Mutations in a minibinder against a Thiothrix universal stress protein

The binder covered a largely hydrophobic surface of a universal stress protein from Thiothrix, made up of the C-terminal strand, neighbouring helices and a long N-terminal loop. Structures and binding changes alike came from computational prediction, and nothing was measured at the bench.

Target sequence: MTNNYDYGRPENWDDPLVMPEIPDTLERILVAVDGSYQSERAIAQAAFLAQFTQAEVIVVVAYNPITKLRRRGLLPNEEIVEAMRLDAHELASEATALLAAKKVNVRAIAARGDPAEAIVTLAEDEKVSLIIMGHRGLGNMKRFLLGSVTERVLQTSSIPVLIQP

Starting binder, 85 residues: MSLLLPAARDPKTGRLVLAGPIPLAKITDPEEIRREMEQAGSSSRAIRNFSPEERKKLYLPLVIEPSGKVTRIVDPESELPEFLR

This is the structural model for those sequences.
């Protein structure tokens, strides 16, 4: 077993006194949106919880001009960055409209930068109680396969993360 | 009516990984609860490395009230049936 318990099993993993931080109330929910089918399901989940709890929903669409072009040795110019910002803004507006149509108290943020970092930082800055993100399944046996952004958020966030399959 | 929010504690980070909520009124079978907890836990590579019996120690389902109040369930097999009354 290559992932032996010493490597993937932190000390005191079964100690009930080492408990995660749990919010007392769900007041603000952050949903990460990238236009995928999985993010559409995440929006629906956020709407359901917000309708039930009356929580505010913050829609976040992250865009990263540098990462998209770095592999080609290109640096983004102002026109490319502006186009990406406008695309993110439009996607955020569409998600906001869907949530507002369900009478959810919602606002949206288009965030420039690394998506995982932007999501976690914004959730902390806005004092979010719950982060909702999509999960990509590759068939019924592969429901645990995560996207790289989602996995990084799970590894770095102190805020609970709901993964929508 | 309250919602069950299936959750598992990630043993590497100590943080909660949650799955989508289920209305408590729709839960008629404890095995359904276990399946939802397994789905929440399967989203973490660290949790998948544990045996099914060990993973039960990582489950931490939450109940969400309409007010938004969150309550923790420590032992879902013994507490949840009583909570549903």
């Amino acid at each position: 077993m290559t992932n032996n318990y010493d490597y993937g099993r932190p000390e005191n993993w079964d100690d009930p006194l080492v408990m995660p931080e749990i919010p007392d109330t769900l007041e603000r929910i952050l949903v990460a949106v990238d236009g995928s089918y999985q993010s559409e399901r995440a929006i629906a989940q956020a709407a359901f919880l917000a309708q039930f709890t009356q929580a505010e929903v913050i829609v976040v669409v992250a865009y990263n001009p540098i990462t998209k072009l770095r592999r080609r040795g290109l640096l983004p110019n102002e026109e490319i960055v502006e186009a990406m910002r406008l695309d993110a803004h439009e996607l955020a507006s569409e998600a906001t409209a869907l949530l507002a149509a369900k009478k959810v108290n919602v606002r949206a943020i288009a965030a420039r930068g690394d998506p995982a970092e932007a999501i976690v930082t914004l959730a902390e800055d806005e004092k979010v109680s719950l982060i909702i993100m999509g999960h990509r399944g590759l068939g019924n046996m592969k429901r645990f396969l995560l996207g790289s952004v989602t996995e990084r958020v799970l590894q770095t966030s102190s805020i609970p993360v709901l993964i929508q399959p | 009516m309250s919602l069950l929010l299936p959750a598992a504690r990630d043993p590497k980070t100590g943080r909660l990984v949650l799955a989508g909520p289920i209305p408590l009124a729709k839960i008629t079978d404890p095995e359904e609860i276990r399946r939802e907890m397994e789905q929440a836990g399967s989203s973490s590579r660290a949790i998948r490395n544990f045996s099914p019996e060990e993973r039960k120690k990582l489950y931490l389902p939450l109940v969400i009230e309409p007010s938004g109040k969150v309550t923790r369930i420590v032992d879902p097999e013994s507490e949840l049936p009583e909570f549903l009354r």

Binder L16 and L18 paired backbone to backbone with the target strand at V161 and I163, while binder F50, E54, K57 and L58 gathered around target W13. Each mutant was made from the template, the best design up to that point.

L60->Y came out far behind the starting design in the prediction. The binder's leucine had rested against M19, P20 and I22 in the target's N-terminal loop. The mutant could not be placed reliably, perhaps because a large ring with a polar tip fitted this nonpolar patch poorly.

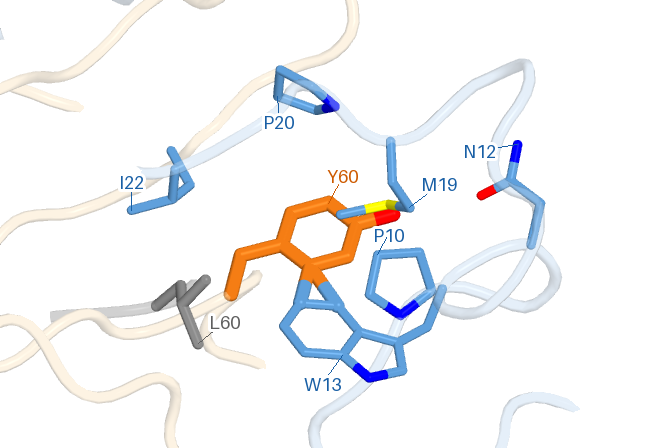
L60->Y, with the old side chain in gray, the new one in orange, and target residues including M19, P20 and I22 in blue. The close-ups each come from a single predicted structure, whose polar contacts are dashed; the discussion ignores those that don't recur across predictions.

L60->F was expected to reduce affinity sharply, and again gave no trustworthy binding mode. Since phenylalanine lacks tyrosine's hydroxyl, the size or shape of the ring was the likelier problem beside target M19, P20 and I22.

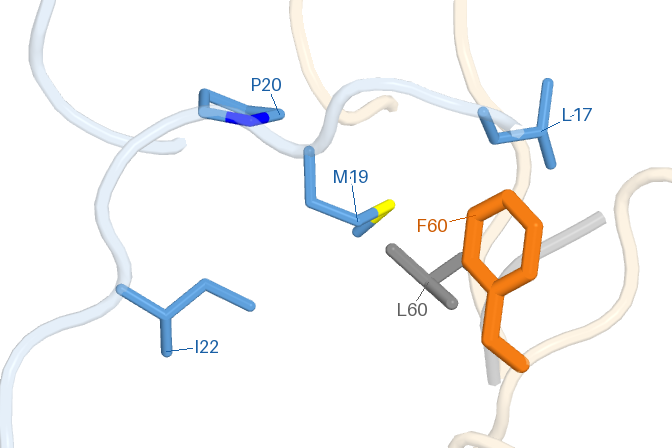
L60->F beside target L17, M19, P20 and I22.

With R48->L, the binder came out behind in the prediction. The arginine, in the binder's second helix, had hydrogen-bonded to the backbone of target F144, whereas leucine could offer that residue only nonpolar contact. The binder also shifted, losing the backbone bond from its L16 to target V161 and the salt bridge from its K57 to target D14. The arginine may have helped hold it in register.

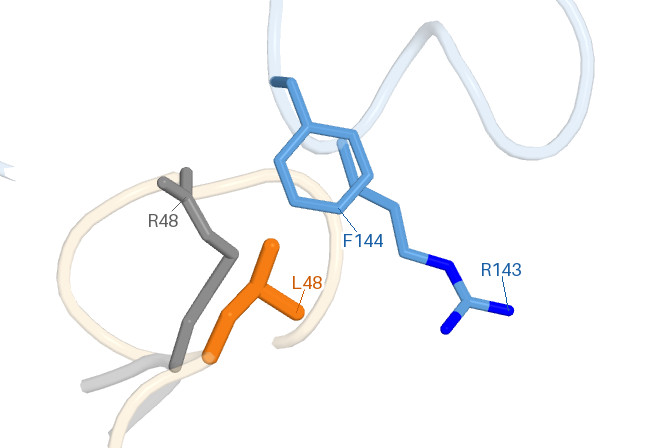
R48->L near target R143 and F144.

Lower affinity was predicted for L58->I. Leucine in the binder's third helix had lain against target W13, but the mutant docked differently, with isoleucine meeting target L154 and I163. Branching next to the backbone may have suited the helix, or the fit against the tryptophan, less well.

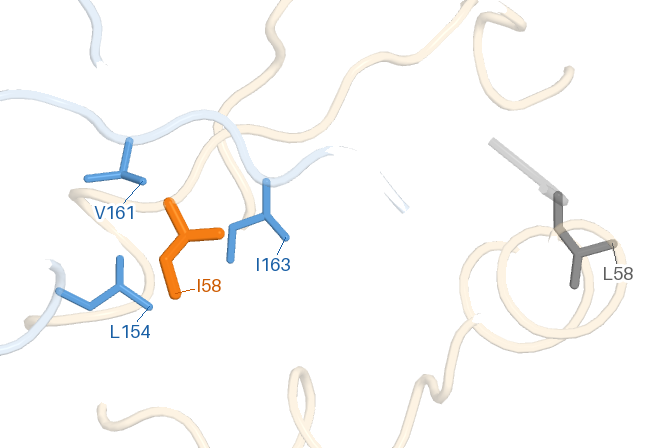
L58->I with target L154, V161 and I163, the old binder overlaid on the new pose.

L60->P fell far behind the template in the prediction. No dependable complex emerged, possibly because proline constrained the binder's loop and lacked leucine's reach toward target M19, P20 and I22. Together with the aromatic mutants, this suggested that the site depended on shape as well as hydrophobicity.

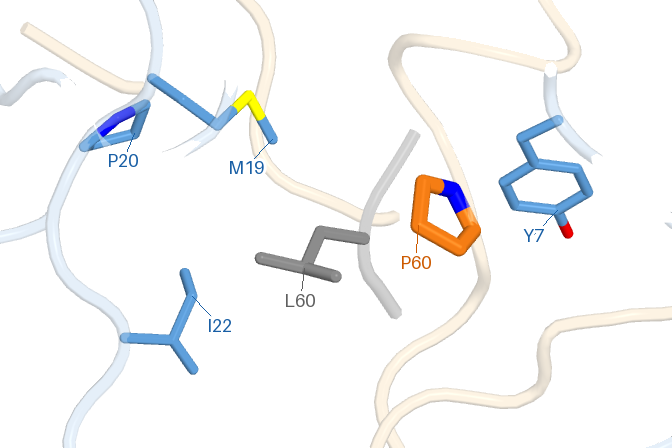
L60->P with target Y7, M19, P20 and I22.

The combination of L18->F, R45->M and R72->K was expected to weaken binding greatly. In the template, L18 had nestled against target L130, P160, V161 and L162, R45 had formed a salt bridge with target E151, and R72 had lain along target M19 and I22. Crowding at the paired strand and loss of the charge pair were both plausible, but the mutant's placement was uncertain and no single mutation could be blamed.

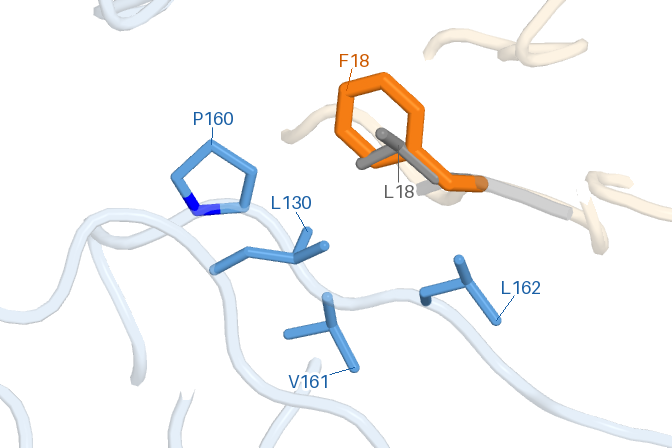
L18->F among target L130, P160, V161 and L162.

A mutant carrying P11->L, K57->S and V70->L came out behind in the prediction. Binder residue 11 moved its contact from target P10 to W13, while the short serine gave up lysine's salt bridge to target D14 and its contact with W13. Binder L70 kept the backbone bond to target D24 but leaned on P23 instead of D24, T25 and L26. Binder R9 and E54 lost contacts too, suggesting a generally looser hold on the N-terminal loop.

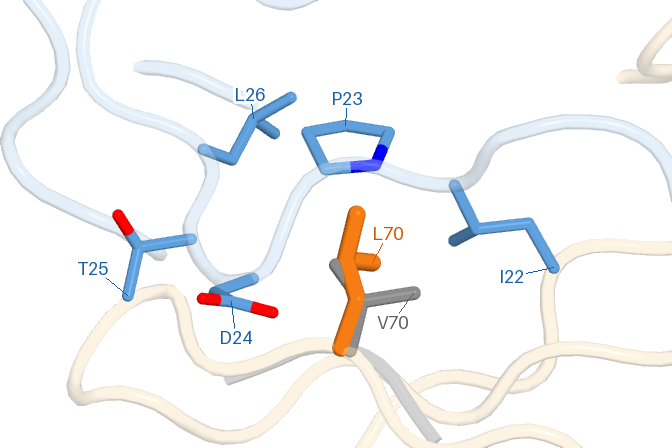
V70->L alongside target residues I22 through L26.

S43->Y was expected to enhance affinity, and this mutant became the template. Serine in the binder's first helix had only grazed target H135, L146 and I163, and tyrosine settled against them. The ring probably filled space that serine had left open, outweighing the lost contact between binder V17 and target I163.

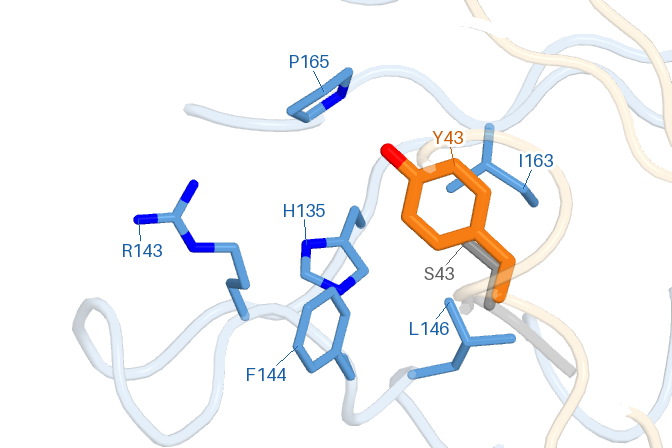
S43->Y with target residues including H135, L146 and I163.

R15->H came out ahead of that template in the prediction and was carried forward. On the binder's third strand, histidine kept arginine's contacts with target S157 and S158 and its hydrogen bond to the S157 backbone, but lost the bond to the backbone of target Q155. These contacts did not explain the gain.

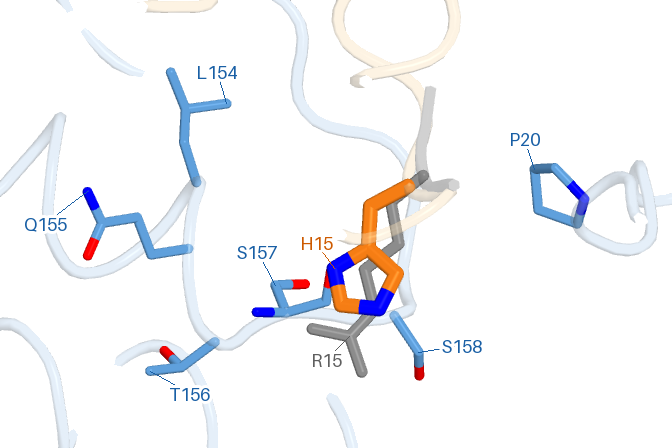
R15->H beside target residues L154 through S158.

Together, R9->W, E65->M and P66->L put the binder far behind in the prediction. Binder R9 had bonded to the backbone of target W13 and touched P20, while binder P66 met target F52 and E65 only brushed it. The mutant had no reliable placement. Losing the arginine's hydrogen bond may have mattered, though the mutations were not tested separately.

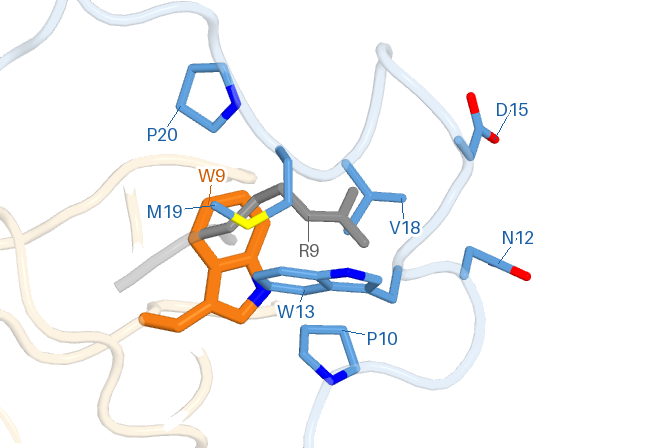
Binder R9->W with target residues including W13, V18 and P20.

V17->L, Y43->R and F50->V were jointly expected to reduce affinity. Binder L17 added contact with target I163, which residue 43 gave up while gaining target F144, P165 and a backbone bond to L146. Valine at 50 lost phenylalanine's contacts with target R9 and W13. Binder E54 also let go of those residues, and binder R9 lost its bond to W13. The losses around the tryptophan may have outweighed the additions elsewhere.

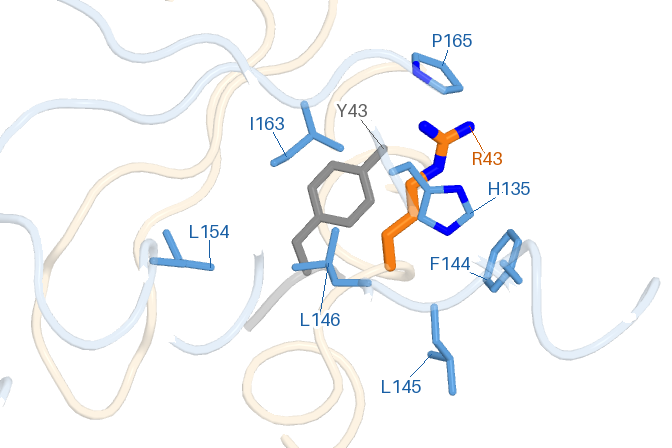
Y43->R with target residues including H135, F144, L146 and P165.

V17->A, Q39->R and P66->R came out ahead in the prediction, and all three entered the template. Alanine largely withdrew from target L154, while nearby binder H15 gained hydrogen bonds to the backbone of target L154 and Q155. Binder Q39 had made no lasting contact, but arginine bonded to the backbone of target I163 and lay against P165. Binder R66 kept proline's contact with target F52, although binder I64 lost its own. This mutant alone could not show which mutation helped.

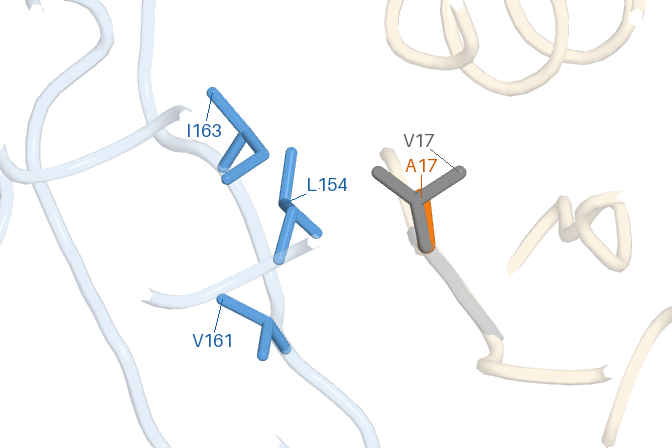
V17->A facing target L154, V161 and I163.

The reversion R39->Q left predicted affinity about unchanged, and the template kept R39. Glutamine lost the bond to target I163 and scarcely reached P165. Those contacts therefore seemed dispensable, and the preceding gain more likely came from V17->A, P66->R or both.

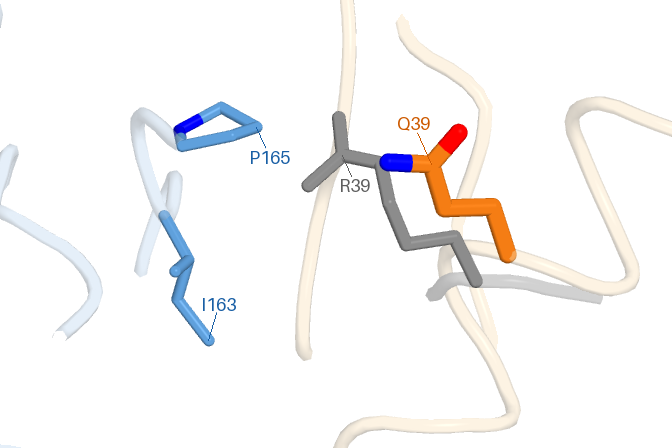
R39->Q near target I163 and P165.

For G14->I, the prediction was a large drop in affinity. The glycine, on the binder's third strand, had only skimmed target P20, and the mutant could not be positioned with any certainty. A branched side chain may have crowded the site or disfavored a backbone shape available to glycine.

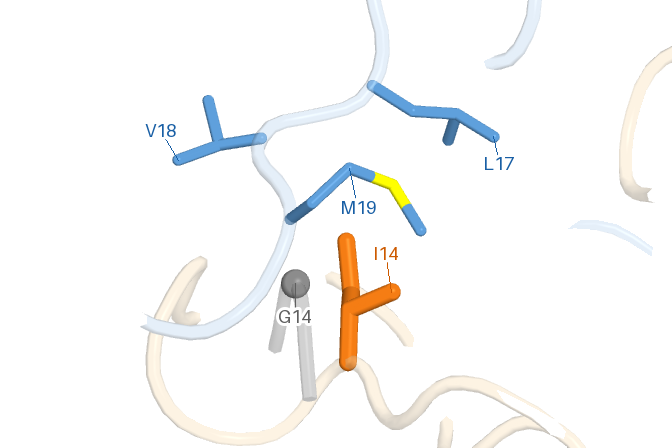
G14->I with target L17, V18 and M19.

L16->A came out behind the template in the prediction. Alanine preserved the backbone bond to target V161 and the contact with P160, but no longer reached target P20. Leucine's length probably let it bridge the target's C-terminal region and N-terminal loop.

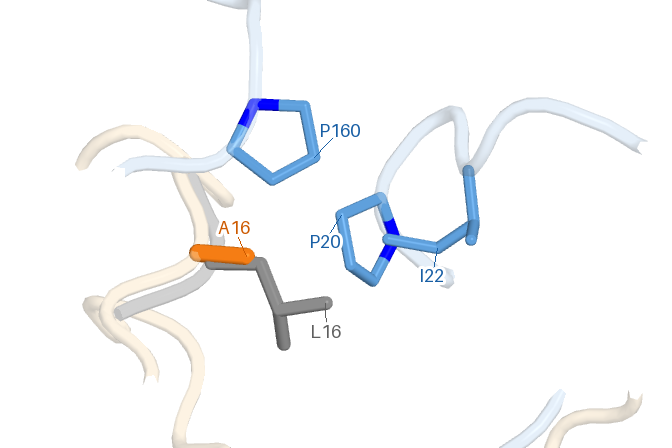
L16->A with target P20, I22 and P160.

The best design carried R15->H, V17->A, Q39->R, S43->Y and P66->R. It came out far ahead of the starting binder in the prediction, with a confidently modelled interface.

Final sequence: MSLLLPAARDPKTGHLALAGPIPLAKITDPEEIRREMERAGSYSRAIRNFSPEERKKLYLPLVIERSGKVTRIVDPESELPEFLR

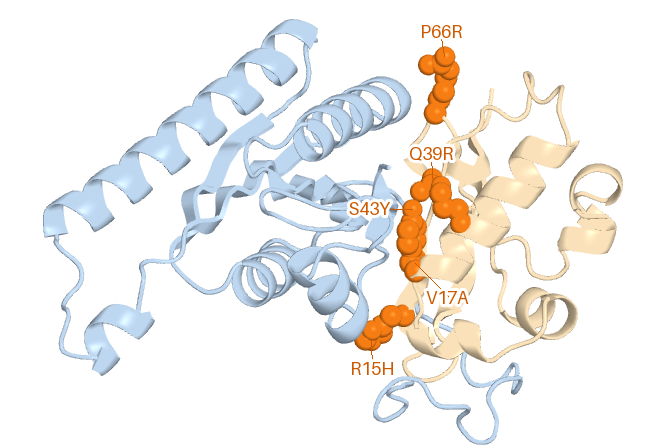
The final complex, with the target in pale blue, the binder in pale orange and the side chains that differ from the start as orange spheres.

Against this target, the predictions favored a binder strand paired with target V161 and I163, with leucines at binder positions 16 and 18, histidine at 15 and glycine at 14. They also favored tyrosine at binder 43, against target H135, L146 and I163, and leucine at binder 60, against target M19 and P20. Target W13 was best served by aromatic F50 and aliphatic L58 on the binder, with E54 and K57 supplying opposite charges to target R9 and D14. The best design retained its arginines at 9, 45 and 48, whereas position 39 accepted arginine or glutamine.

The predictions argued against aromatic residues or proline at binder 60, isoleucine at 14 or 58, leucine at 48 and alanine at 16. They also disfavored combinations that stripped contacts from around target W13, even when new ones formed elsewhere.